The target is the ferric uptake regulation protein from Planctomycetota.

Target sequence: MTKNDESLDPVKQAIREAGLRATPARMATLQLLRASNTPLTHAVVSDHLAVNGVDKATAFRNLNDMVEAGLVRRTEVGDHVWRFEATSADHDNTHPHFLCVDCGTVSCLDDVKLTAGSQRASEKIGEVTEILLRGHCNECR

Starting binder sequence: RRRNLKKGEAIADIERDGDGWRIRIYTADAEDYAYDRKYKTKEAALEMAEGFAYNTGYKVEVNVYDN

Folding the sequences together gives this model.
């Protein structure tokens, strides 16, 4: 089976449960993000959708609508390039990221957490919404 | 309202909306808005306009209506 109805049903259902119409563009976007091990840029997502005639502004709107609906998380690492990844009910959706300042690669750090002391210290300032580690990846050091 | 925009061009209008700030982004192809959202601060709305320009590659005219 080249296109399995079962593989489309979970993505379609997730989009509908989030309150959005399950358009082909939204399904393709969420499927792409779920298959990726790393956050993807708007450019990568837009290039994927362009084969179906979806323009860059529509891709931007779809991504940000899915962020608002909780299906996608947008990560900002200070280089003005937004990166997107699918959320998951089974995993911590607030996991930290590692940015290589040399090559720009962003990696997910699913098993990294602040210590209780560090969390209390940061909470004296305000609510922590994301954690970003900046450094030099093994390929660049 | 749409204007005479070419493909790849956009207008981002930022204006007060109650106790916050609303950004509306217009493109040639969008029926109403390519983007429409309220933010707590003018700076957050401006950051969204910059994010749109940088990530989509559109040439964006940003207007701020500080009433």
């Amino acid at each position: 089976m080249t296109k399995n109805d079962e593989s489309l049903d979970p993505v379609k259902q997730a989009i509908r449960e989030a309150g959005l119409r399950a358009t082909p563009a939204r399904m393709a976007t969420l499927q792409l993000l779920r298959a990726s091990n790393t956050p993807l840029t708007h450019a990568v997502v837009s290039d994927h959708l362009a084969v179906n005639g979806v323009d860059k502004a529509t891709a931007f709107r779809n991504l940000n609508d899915m962020v608002e609906a909780g299906l996608v998380r947008r990560t900002e690492v200070g280089d003005h390039v937004w990166r997107f990844e699918a959320t998951s009910a089974d995993h911590d959706n607030t996991h930290p990221h590692f940015l290589c300042v040399d090559c720009g690669t962003v990696s997910c750090l699913d098993d990294v957490k602040l210590t209780a002391g560090s969390q209390r210290a940061s909470e004296k300032i305000g609510e922590v919404t994301e954690i970003l580690l900046r450094g030099h990846c093994n390929e660049c050091r | 309202r749409r204007r005479n925009l070419k493909k790849g061009e956009a207008i981002a209008d930022i204006e007060r909306d109650g106790d916050g700030w609303r950004i509306r982004i217009y493109t040639a192809d969008a029926e109403d808005y390519a983007y429409d959202r309220k933010y707590k601060t003018k700076e957050a709305a401006l950051e969204m306009a910059e994010g749109f320009a940088y990530n989509t590659g559109y040439k964006v005219e940003v207007n701020v209506y500080d009433n």

All structures and binding effects described here are computed from modelled interfaces, and none is measured.

The first variant changes binder glutamate 47 to asparagine, and predicted affinity is essentially unchanged from that of the template, the best design so far. Glu47 lies in the binder's helix and only grazes the target's Trp82, while Asn47 makes no lasting contact. Neither the charge nor that faint touch seems to contribute much, and the replacement is not kept.

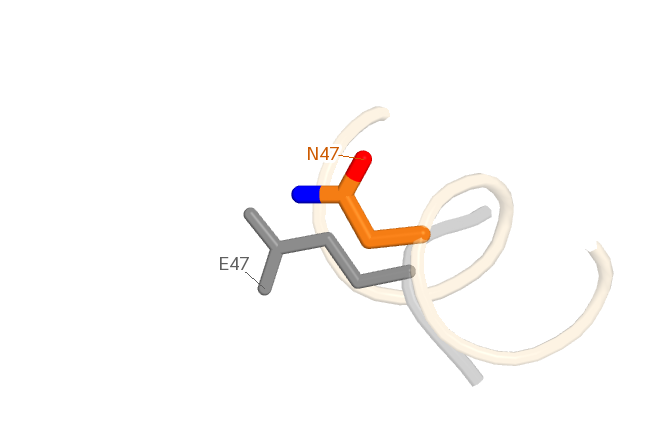
Glutamate 47 to asparagine, with the old side chain gray and the new one orange; target residues, blue in these close-ups, are too distant to appear here. Each close-up shows one of several predicted models, with close polar atoms joined by dashes; some don't hold up in repeat predictions, and the text doesn't count them.

Replacing threonine 56 with glutamate is expected to reduce affinity sharply. In the template, this helical threonine rests against the target's His42 and Phe60. With glutamate, the binder can no longer be placed reliably on the target. A plausible reading is that a longer, charged side chain is hard to fit and hard to keep hydrated between these rings.

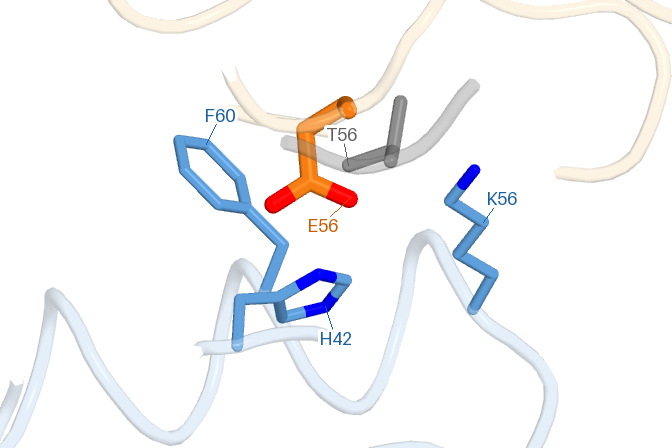
Threonine 56 to glutamate, with the target's His42, Lys56 and Phe60.

Changing methionine 48 to tyrosine gives a poorer predicted binder. Met48 extends from the helix to lie against the target's Phe60 and Trp82, an aromatic surface well suited to its flexible, polarizable side chain. The tyrosine variant has no dependable bound arrangement, so the cause is uncertain, but a rigid ring tipped with a hydroxyl may be difficult to accommodate.

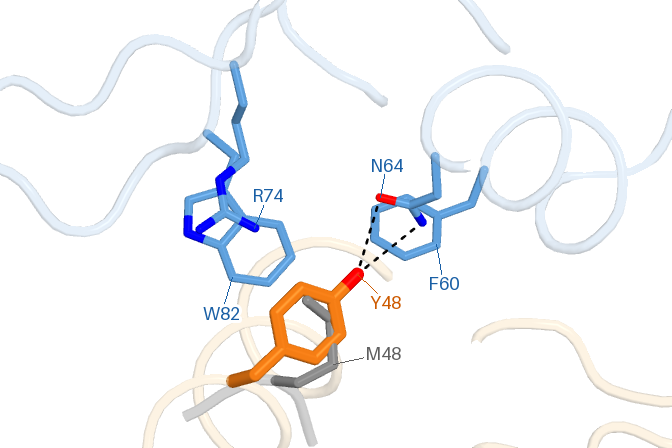
Methionine 48 to tyrosine, with the target's Phe60, Asn64, Arg74 and Trp82.

With arginine 37 changed to methionine, the modelled interaction is about as strong as before. Arg37, on the binder's third strand, forms salt bridges with the target's Asp65 and Glu68 and also lies along Glu68. Methionine keeps the packing and gives up the charge pairing. The salt bridges may be worth little overall, as is common where water competes for charged groups.

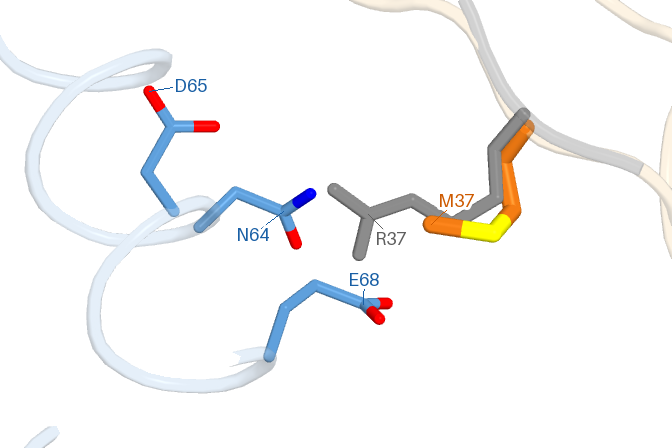
Arginine 37 to methionine, with the target's Asn64, Asp65 and Glu68.

The replacement of aspartate 29 by isoleucine leaves predicted affinity level. Asp29 sits in a binder loop near the target's Asp55, placing two negative charges close together. Isoleucine removes that pairing and packs against Asp55 instead. Perhaps the repulsion is mild, or a hydrocarbon is no better a neighbor for a carboxylate. The template keeps Asp29.

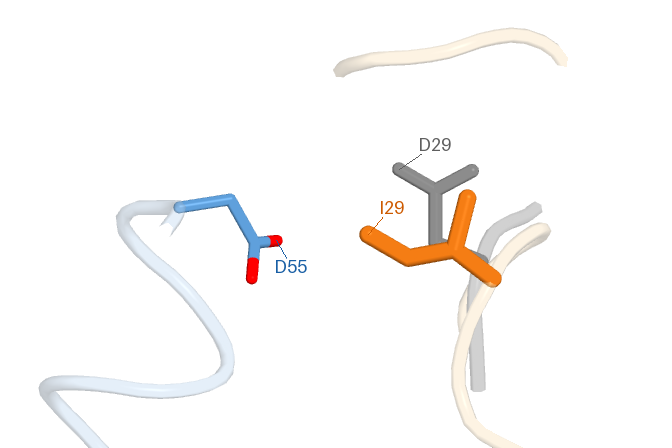
Aspartate 29 to isoleucine, with the target's Asp55.

Arginine 37 to histidine makes no appreciable difference to predicted binding. The shorter side chain loses both salt bridges and only brushes the target's Glu68. This extends the methionine result, suggesting that even close packing on Glu68 is dispensable.

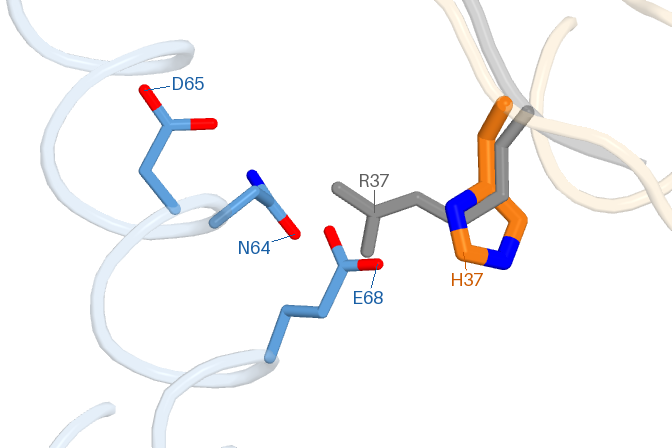
Arginine 37 to histidine, with the target's Asn64, Asp65 and Glu68.

When methionine 48 becomes phenylalanine, the variant is an equally good predicted binder. The ring retains contact with the target's Phe60 and Trp82 and also reaches Arg74. Elsewhere, the backbone of binder Thr56 gains a hydrogen bond to the target's Lys56, while binder Tyr54 loses contact with Val81. Since a ring is tolerated, tyrosine's difficulty probably comes from its hydroxyl, through either added length or polarity. Met48 stays.

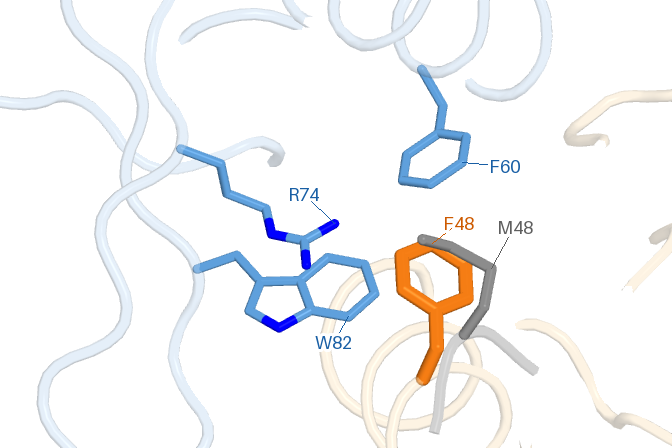
Methionine 48 to phenylalanine, with the target's Phe60, Arg74 and Trp82.

A variant carrying arginine 37 to tyrosine is expected to bind about as well as the template. Like histidine, tyrosine forms neither salt bridge and makes only glancing contact with the target's Glu68. Charged, nonpolar and aromatic side chains all fare alike here, which suggests a peripheral position.

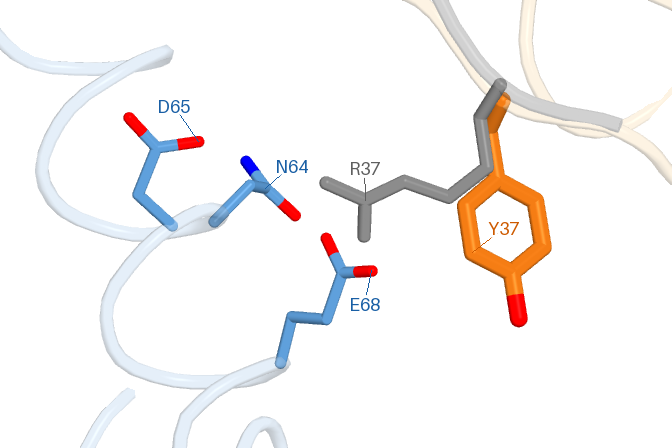
Arginine 37 to tyrosine, with the target's Asn64, Asp65 and Glu68.

Exchanging asparagine 55 for threonine has little effect on the modelled interaction. Asn55, in the helix, hydrogen bonds through its backbone to the target's His42, donates or accepts hydrogen bonds at the backbone of His80 and Trp82, and packs against Trp82. Threonine trades these contacts for packing on His42 and Phe60. Binder Thr56 shifts from those two rings to the target's Lys56, and binder Tyr58 leaves Ala57. The gains and losses appear to cancel, and the template is unchanged.

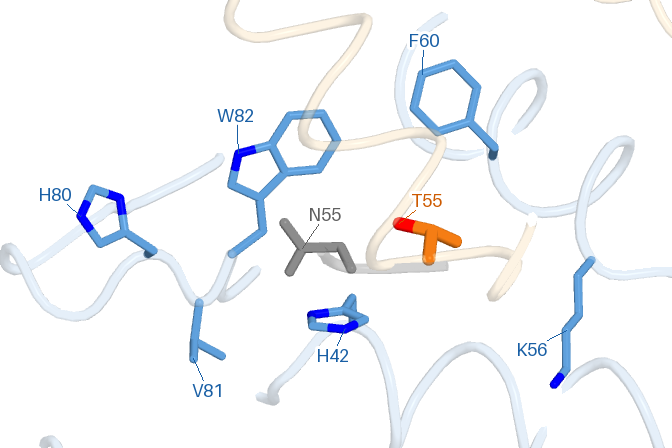
Asparagine 55 to threonine, with the target's His42, Lys56, Phe60, His80, Val81 and Trp82.

Glutamate 47 to serine is neutral for predicted affinity. Serine, like the original glutamate, makes only marginal contact with the target's Trp82. Together with the asparagine variant, this suggests that neither length nor charge matters much at this position.

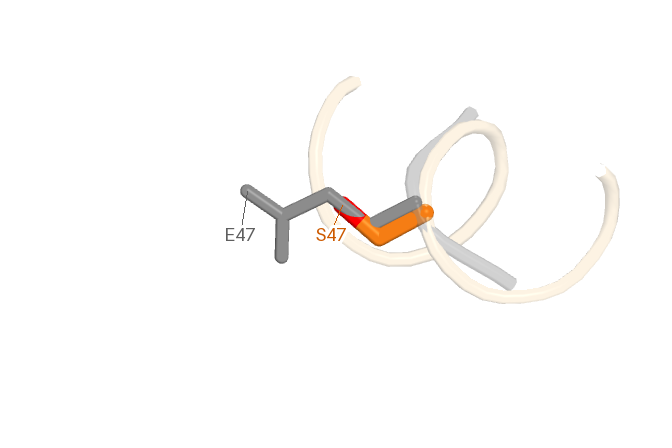
Glutamate 47 to serine, with no target residue near enough to be drawn.

Predicted binding also holds steady when methionine 48 is replaced by glutamine. The packing on the target's Phe60 and Trp82 is lost, as is the contact of binder Tyr54 with Val81, but the new amide hydrogen bonds to the target's Arg74. A side chain of methionine's approximate length can apparently compensate with a polar contact, so the position need not be strictly hydrophobic. The replacement is not adopted.

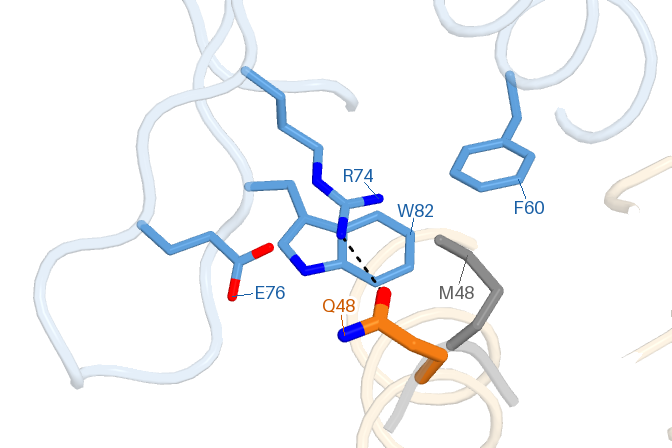
Methionine 48 to glutamine, with the target's Phe60, Arg74, Glu76 and Trp82.

Changing alanine 34 to serine is expected to enhance affinity. Ala34, on the third strand, just touches the target's Arg61, and serine lightly touches both Arg61 and Ala57. A small hydroxyl may suit the polar surroundings of an arginine, although so slight a change in contacts does not really explain the gain. This variant becomes the template.

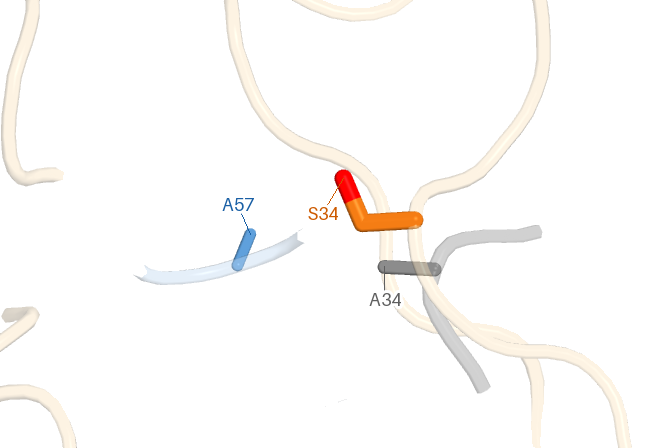
Alanine 34 to serine, with the target's Ala57.

On the template carrying Ser34, alanine 44 to glutamate makes the modelled interaction stronger. Neither residue at this helical position has a persistent contact with the target, so the contacts offer no explanation. An effect on the binder's own helix or on longer-range electrostatics is possible. Glu44 is carried forward with Ser34.

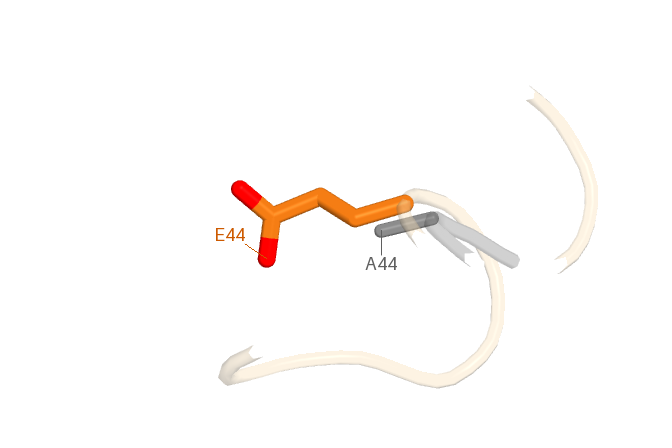
Alanine 44 to glutamate, with no target residue within drawing range.

The variant with tyrosine 58 changed to tryptophan is a poorer predicted binder. In the current template, Tyr58 sits in the loop after the helix and only skims the target's Lys56 and Ala57. Tryptophan packs against both, but binder Thr56 loses its contact with the target's Phe60. The larger ring may gain contact at the rim at the expense of a more valuable one in the center. Tyr58 is retained.

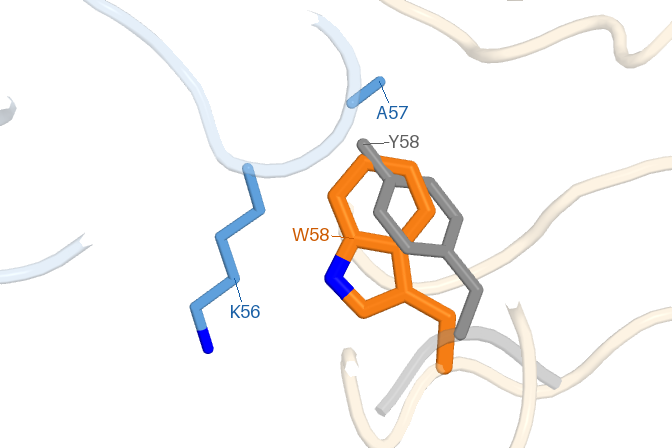
Tyrosine 58 to tryptophan, with the target's Lys56 and Ala57.

With methionine 48 replaced by alanine, the modelled interaction gets much weaker. The template's methionine covers the target's Phe60 and Trp82, whereas the alanine variant yields no trustworthy complex. A methyl group is presumably too short either to reach these rings, as methionine and phenylalanine do, or to offer a substitute such as glutamine's hydrogen bond.

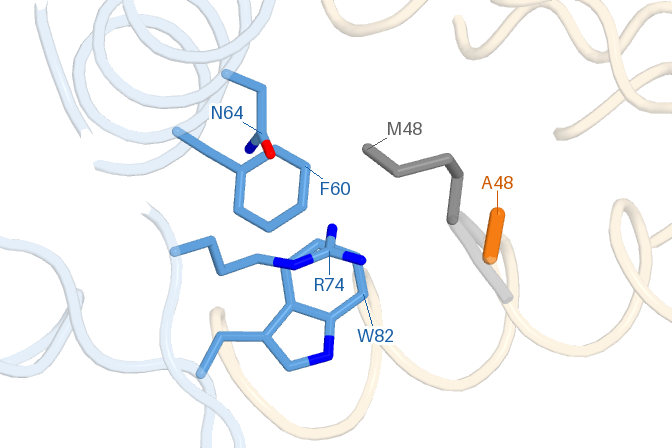
Methionine 48 to alanine, with the target's Phe60, Asn64, Arg74 and Trp82.

Asparagine 55 to glutamine produces a better predicted binder. In this template, Asn55 packs against the target's His42 and Trp82, hydrogen bonds to the backbone of Trp82, and uses its own backbone to bond to His42. Glutamine preserves all of this, adds a hydrogen bond to the backbone of His80, and extends the packing to Phe60 and Val81. The extra methylene seems to let one residue combine the Phe60 contact seen with threonine and the hydrogen bonding of an amide. Gln55 joins Ser34 and Glu44 in the template.

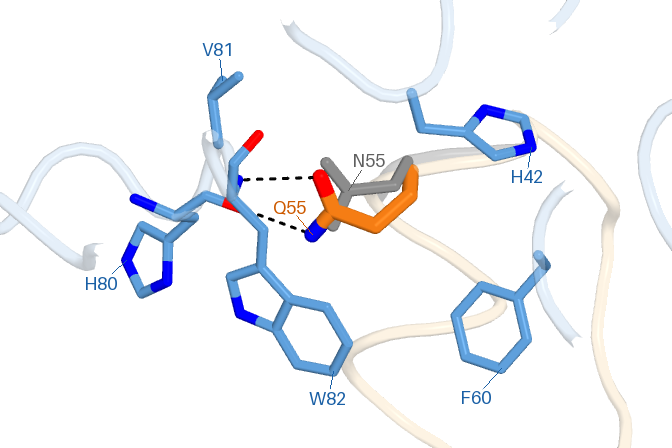
Asparagine 55 to glutamine, with the target's His42, Phe60, His80, Val81 and Trp82.

Replacing phenylalanine 52 with methionine is expected to reduce affinity. Phe52 projects from the helix onto the target's Ala57 and Phe60. Methionine reaches the same residues, but binder Gln55 no longer packs against Phe60. A broad, rigid ring probably fills this space and supports the neighboring contacts better than a flexible chain does.

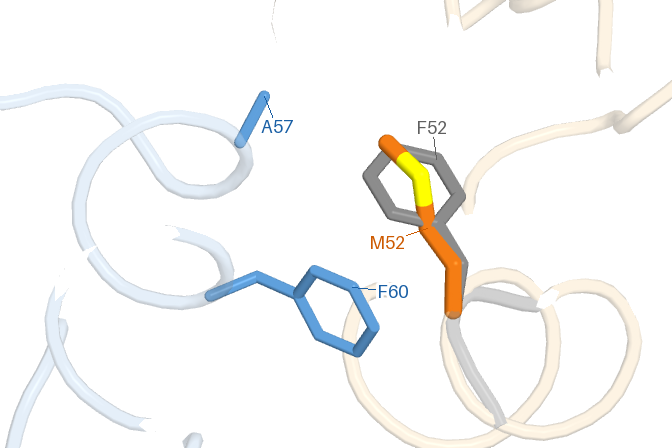
Phenylalanine 52 to methionine, with the target's Ala57 and Phe60.

Phenylalanine 52 to histidine gives a far poorer predicted binder. No convincing bound structure emerges, so nothing can be said about what replaces the contacts with the target's Ala57 and Phe60. Histidine is flat but smaller and more polar, and burying its nitrogens against nonpolar groups is likely to be costly. Taken with the methionine result, this suggests a need for both ring shape and hydrophobicity. Phe52 remains.

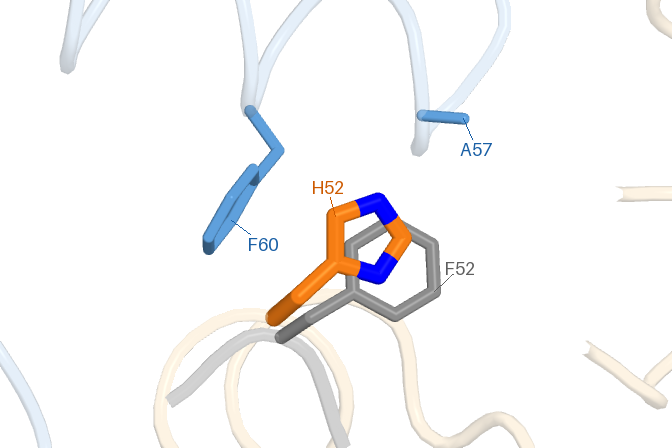
Phenylalanine 52 to histidine, with the variant laid onto the template's pose beside the target's Ala57 and Phe60.

The best design overall carries three replacements: alanine 34 to serine, alanine 44 to glutamate and asparagine 55 to glutamine. It is a far better predicted binder than the starting design, and its interface is modelled with confidence.

Final binder sequence: RRRNLKKGEAIADIERDGDGWRIRIYTADAEDYSYDRKYKTKEEALEMAEGFAYQTGYKVEVNVYDN

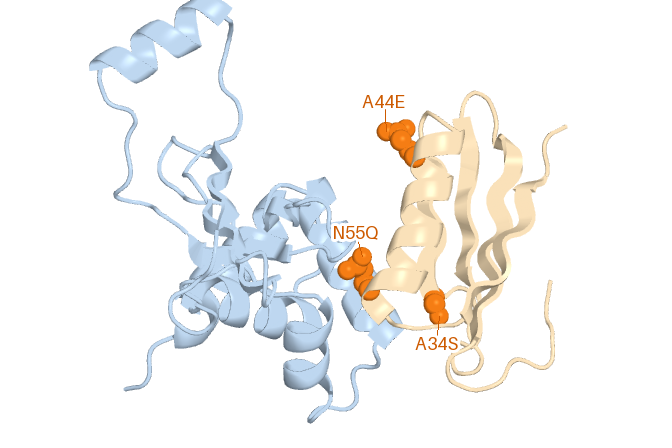
The final complex, with the target pale blue, the binder pale orange and the side chains that differ from the start as orange spheres.

The predictions favor a binder that surrounds the target's Phe60 and engages nearby His42 and Trp82, chiefly through helix positions 48, 52, 55 and 56. Position 52 does best with a nonpolar aromatic ring. Position 48 needs enough reach to make a useful contact, with methionine, phenylalanine and glutamine about equal. Position 55 favors glutamine, which combines packing with hydrogen bonds to the target's backbone at His80 and Trp82. At position 56, compact, uncharged threonine is preferred to glutamate. Binder Tyr35 also lies against Phe60, and binder Tyr54 against His80, though neither is tested by replacement.

Outside this core, the predictions favor serine at binder position 34, whose backbone hydrogen bonds to the target's Arg61 in the final model, and glutamate at position 44, for reasons the contacts leave open. Positions 29, 37 and 47 tolerate every replacement tried. The changes to avoid, as modelled, are alanine or tyrosine at 48, methionine and especially histidine at 52, glutamate at 56, and tryptophan at 58.